The target was 30S ribosomal protein S23.

Target sequence: MKTSFSGLEVWKEAFEFTIEVYRITGKFPKEEKYALTSQLKRSASSVPANIAEGRGRGGNKEFCRFLYIARGSLEESKSHLLLAKGLGYIDESDIIGLEERTERLGAMLNNLIVRLQKSV

Starting binder: MTDEEKRKGQKALLQDEEFHKFFKKYVQGVEDKDLDKLAEFVANPKSNDEMKFLFFETIFKLMASVHHGNEKGIKKHGEELLEIIKEILQ

Modelled complex:
């Protein structure tokens, strides 16, 4: 029965994505510490942060609002990852895993948003 | 990612300089020695998994409250996080 994901399950996937970003950015050049590294860490950590906040609020409308914000942060993270890949900062095996994570997380977010809208 | 790599990433998150500043600003009564013990807790493969997830979920709820300027959420989740930390470190 994994065609339906709870907010907690989506949060856990977002948390794992954030952990992977923190691991991978450790490989980035020091020159990026306050640039791409910082930007990617912030956008990645915003995904689980907004899912958690939306879960804590009453009502499906507010939860959806926060899930849309989380989805935006995920898209921002994907843009930063594309740049990091283009600059050669990310190994091929790591980029494949990250791309699979972002696609799965995006699908989970969209699925949850649609289901909450039907419950309204 | 292996379970060991996940635990190392969780430890690295807690040791991040910007995360450290966030923690010190919004979670009153937590000292550097406490943060070191928390980093060891998350890195330990025998640590209670449910407690680890509760700890991180509450951190991210606090982070969202701060990001959105939700003063009630900051107080609530900051207090919840402090209680979770006391339970972990006892």

No experiment stands behind these structures or binding outcomes; all of them were predictions.

## Mutant 1: K61S

We begin in the binder's fourth helix, where K61S shortened a lysine resting against the target's A52. The predicted effect on binding was favorable, and this mutant became the running best. The serine only grazed target A52 and E53, so the benefit may have come from removing a long, charged chain that fitted poorly.

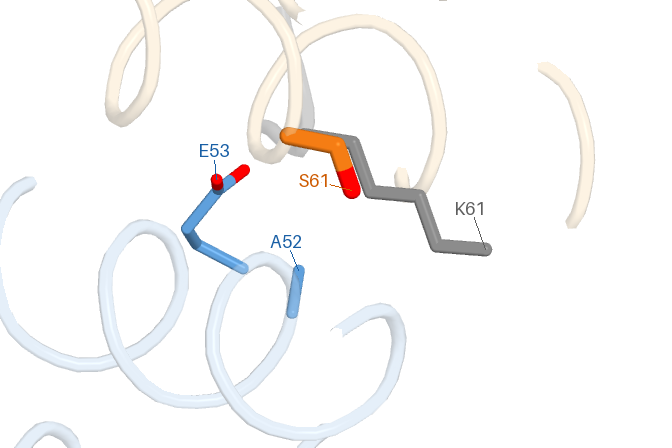
K61S beside target A52 and E53, with the old side chain gray, the new one orange and target residues blue. These views use one predicted model apiece and draw its polar contacts as dashes; the text follows the consensus of the predictions, so the two can differ.

## Mutant 2: E18D and F56V

E18D changed a second-helix residue with no lasting target contact, while F56V shrank a fourth-helix residue lying against target W11 and F15. This binder was a weaker predicted hit than the running best and was dropped. Valine reached both rings, but binder Q10 and F53 lost target F15. Reduced hydrophobic coverage was a plausible cause, though neither substitution was tested alone.

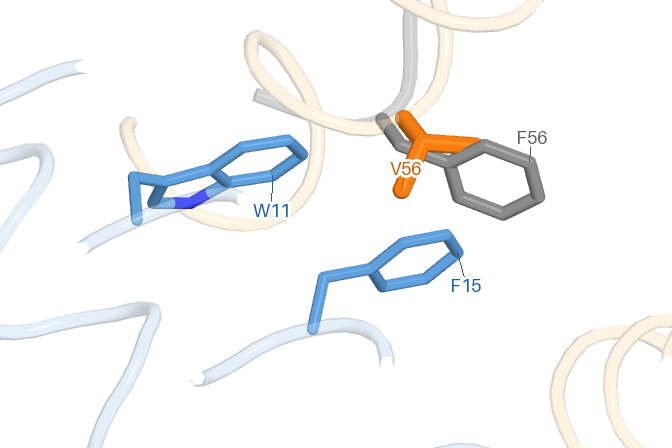
F56V with target W11 and F15.

## Mutant 3: L13F

Now, when it came to L13F, at a first-helix leucine touching target I19 and Y22, predicted binding got better, and the substitution was kept. Phenylalanine had the same partners, but its broader ring probably covered them more fully.

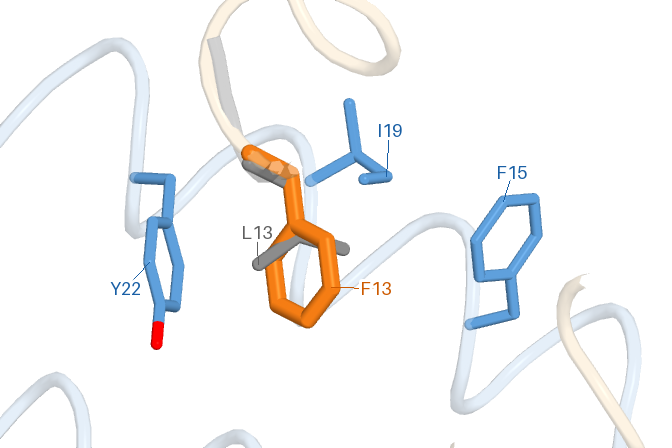
L13F with target F15, I19 and Y22.

## Mutant 4: F60I

F60I removed a fourth-helix ring nestled among target F15, S45, P48 and A49. When the binder took it on, the result was a predicted loss of binding, so phenylalanine stayed. Isoleucine picked up target W11 but lost S45, and binder Q10 and F53 let go of target F15. A branched chain apparently filled this site less well than a flat ring.

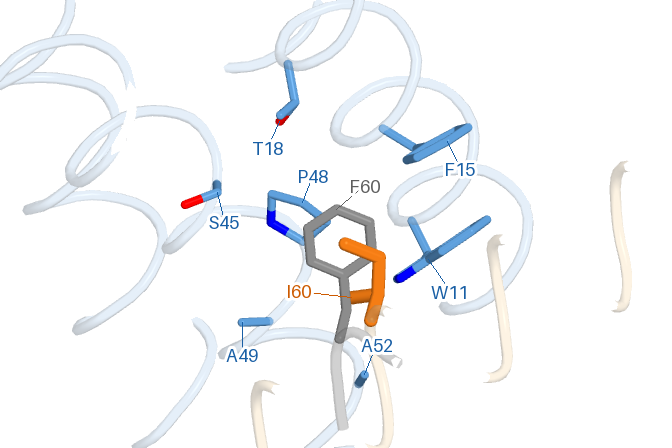
F60I amid target W11, F15, S45, P48 and A49.

## Mutant 5: F19N

F19N replaced a second-helix phenylalanine that had no consistent partner on the target. What it did to modelled binding was strengthen it, and it was carried forward. Asparagine formed a hydrogen bond to target Y22, which likely helped. Elsewhere, binder A12 also met that tyrosine, binder E5 reached target R23, and binder F53 traded target F15 for L8.

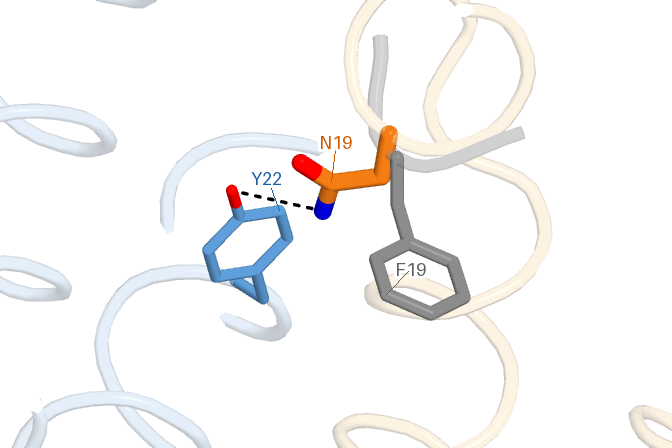
F19N beside target Y22.

## Mutant 6: F53S and F60H

Two fourth-helix rings changed together: F53S, at a residue touching target L8, W11 and K12, and F60H, at one touching target F15, T18, S45, P48 and A49. The pair greatly weakened predicted binding and was discarded. Serine scarcely reached the target, and histidine contacted only W11, F15 and P48. Lost hydrophobic packing probably explained this, although each substitution's share was unknown.

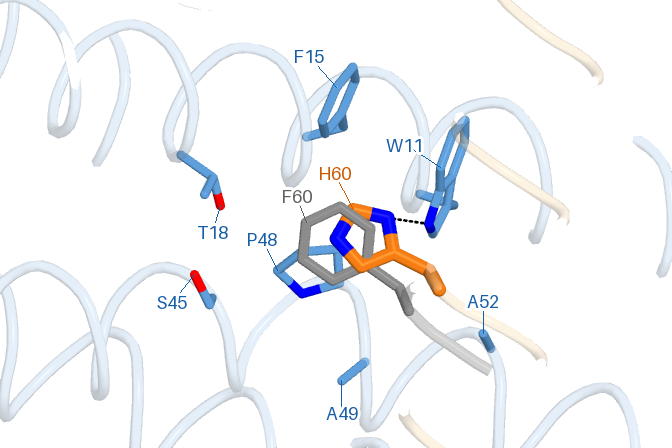
F60H amid target W11, F15, T18, S45, P48 and A49.

## Mutant 7: M1L

At the binder's N-terminus, M1L replaced a methionine leaning on target E20. Its computed effect on binding was detrimental, and methionine stayed. Leucine still touched E20, while binder N70 lost its hydrogen bond to target E53. The local contacts offered no clear explanation.

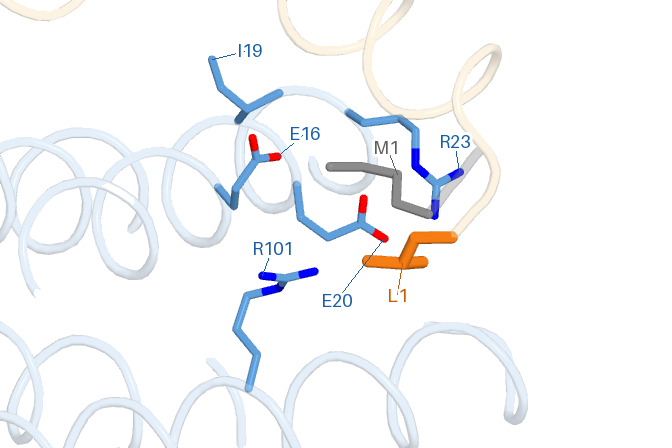
M1L near target E16, I19, E20 and R23.

## Mutant 8: E57M

Back in the fourth helix, E57M replaced a glutamate that touched target W11 and formed a salt bridge with R55. This binder was a stronger predicted hit than the running best and took its place. Methionine lay against target L8 and W11, and binder F60 also gained W11. Nonpolar packing here seemed to be worth more than the salt bridge, perhaps because a charge is costly to shield from water.

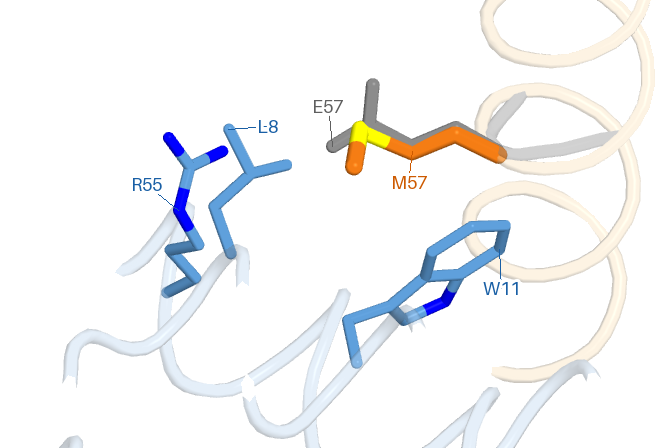
E57M with target L8, W11 and R55.

## Mutant 9: F13T

As for F13T, which removed the first-helix ring covering target I19 and Y22, predicted binding got much worse, and phenylalanine was retained. Threonine held only Y22. Binder M1 and K6 now touched target I19 but apparently could not make up for a large hydrophobic side chain spanning both residues.

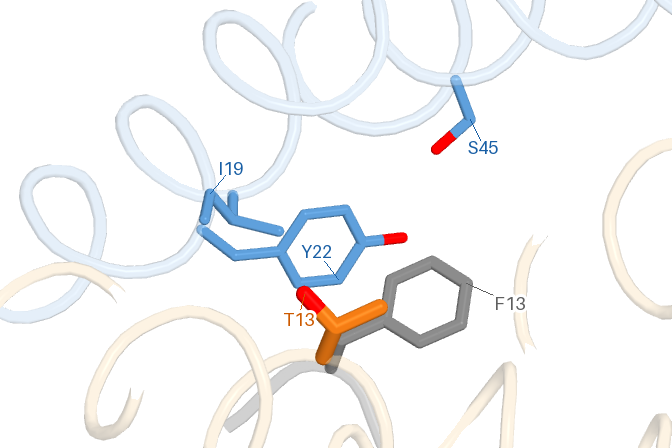
F13T with target I19, Y22 and S45.

## Mutant 10: F60R

F60R put arginine where the binder's phenylalanine met target W11, F15, T18, S45, P48 and A49. The result was a large predicted loss of binding, and the mutant was set aside. The binder could not be placed reliably, so there were no new contacts to interpret. Most likely, this largely nonpolar site could not accommodate a charge.

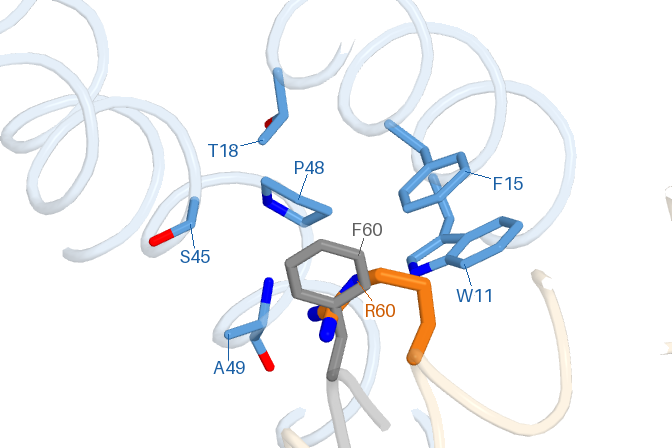
The site of F60R, with target W11, F15, T18, S45, P48 and A49.

## Mutant 11: S61T

S61T added a methyl group to the binder serine that skimmed target A52 and E53. What it did to predicted binding was leave it about as it was, so serine stayed. Threonine made equally faint contact, suggesting that either small residue suited this spot.

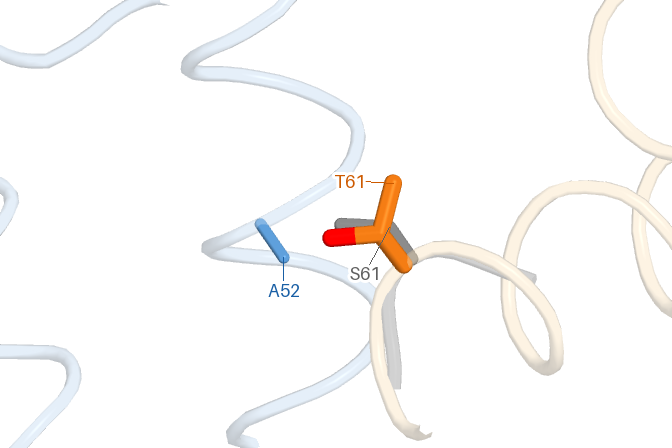
S61T beside target A52.

## Mutant 12: E5Q

E5Q neutralized a first-helix glutamate lying against target R23. It left modelled binding essentially unchanged and was not kept. Glutamine preserved the contact, which suggested that the negative charge contributed little.

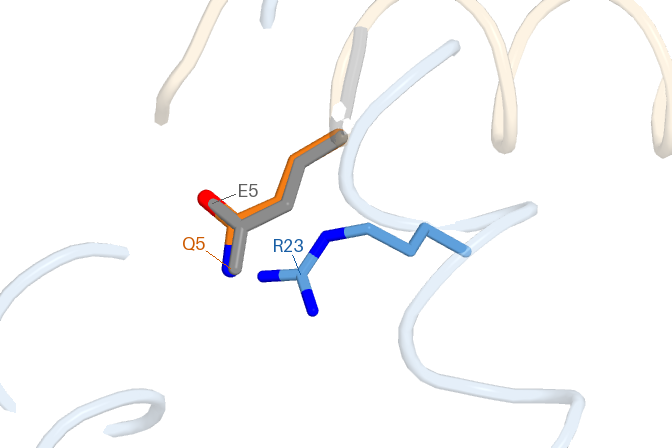
E5Q beside target R23.

## Mutant 13: K6A

Next door, K6A trimmed a lysine that touched target E16. The predicted effect on binding was neutral, and the running best stood. Alanine lost E16 and merely brushed target I19, so the lysine's contact was probably dispensable.

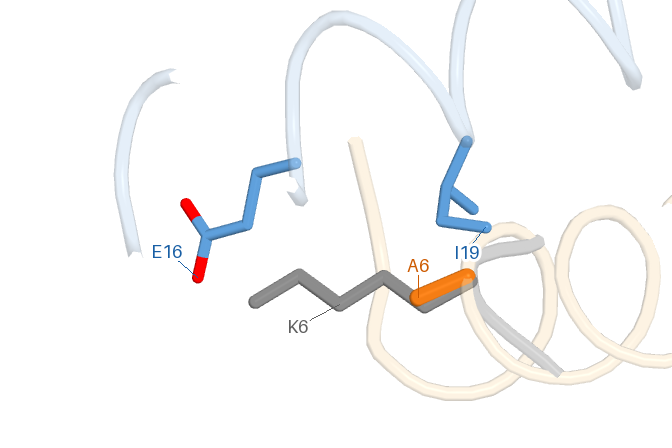
K6A with target E16 and I19.

## Mutant 14: A64R

A64R enlarged a fourth-helix alanine tucked against target A49 and E53. This binder was a far weaker predicted hit than the running best and was dropped. Arginine kept both partners and even formed a hydrogen bond to target N50. However, binder E5, A12 and E17 lost their respective contacts with target R23, Y22 and Y34. The added bulk may have shifted the whole binder.

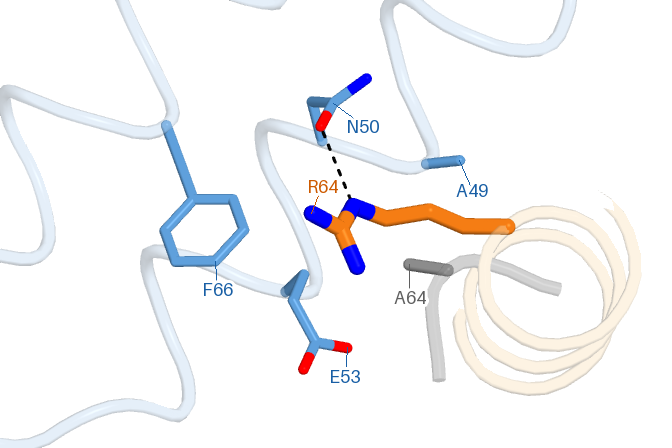
A64R with target A49, N50, E53 and F66.

## Mutant 15: F56W

Turning to F56W, at the fourth-helix ring that by now touched only target F15, predicted binding stayed about where it was, and phenylalanine remained. Tryptophan reached both target W11 and F15, and binder F13 gained target T18. Perhaps phenylalanine already supplied most of the useful packing.

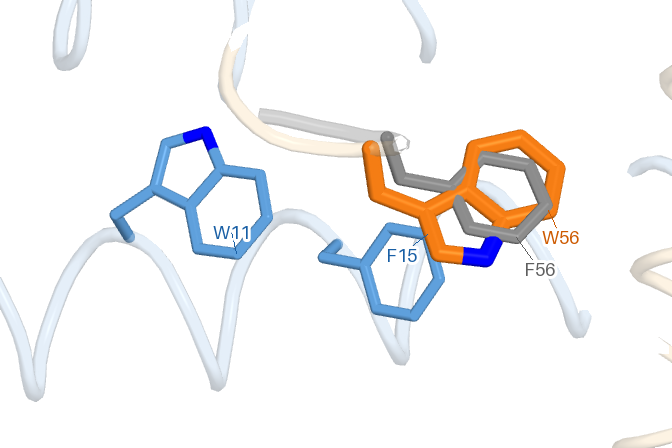
F56W with target W11 and F15.

## Mutant 16: A64G and H67M

In the fourth helix, A64G removed the methyl group facing target A49 and E53, while H67M replaced a histidine with no persistent target contact. With both in place, the result was an improvement in predicted binding, and both were kept. Glycine hardly touched its old partners, methionine settled against target S46, and the backbone of binder S65 gained a hydrogen bond to target E53. A closer approach, the new packing or both could have been responsible.

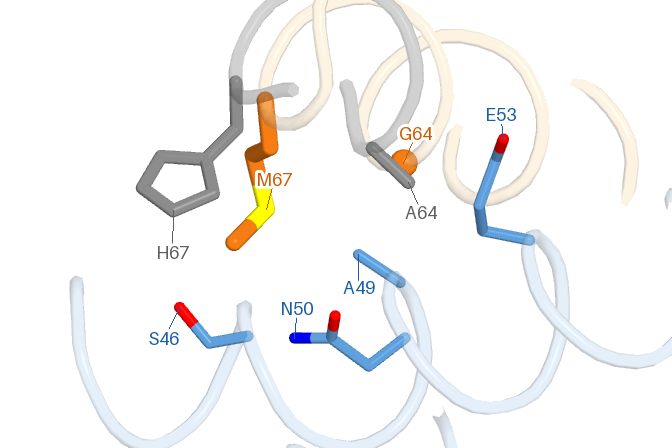
A64G and H67M with target S46, A49, N50 and E53.

## What the predictions favored

The overall best design carried L13F, F19N, E57M, K61S, A64G and H67M, and it was predicted to bind far better than the start.

Its sequence: MTDEEKRKGQKAFLQDEENHKFFKKYVQGVEDKDLDKLAEFVANPKSNDEMKFLFFMTIFSLMGSVMHGNEKGIKKHGEELLEIIKEILQ

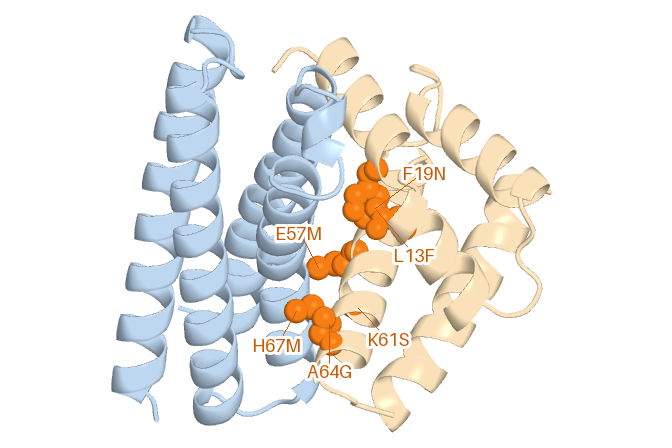
The final complex, with the target pale blue, the binder pale orange and side chains that differ from the start as orange spheres.

So what did this target want? The predictions favored a hydrophobic face on the binder's fourth helix: phenylalanine at 60 among target W11, F15, P48 and A49, supported by aromatic rings at 53 and 56 and methionine at 57. A second patch, target I19 and Y22, favored phenylalanine at binder position 13, with asparagine at 19 offering the tyrosine a hydrogen bond.

Near target A49, A52 and E53, the predictions favored small residues: serine or threonine at binder position 61, and at 64 alanine or, better still, glycine paired with methionine at 67. The final model also held salt bridges from binder D16 and E17 to target K41 and K33, and hydrogen bonds from binder S65, H68 and N70 to target E53 or N50, although those positions were never varied.

The things to avoid, by these predictions, were a small polar residue at binder position 13, a smaller or charged replacement for phenylalanine at 60, and long, positively charged side chains at 61 or 64.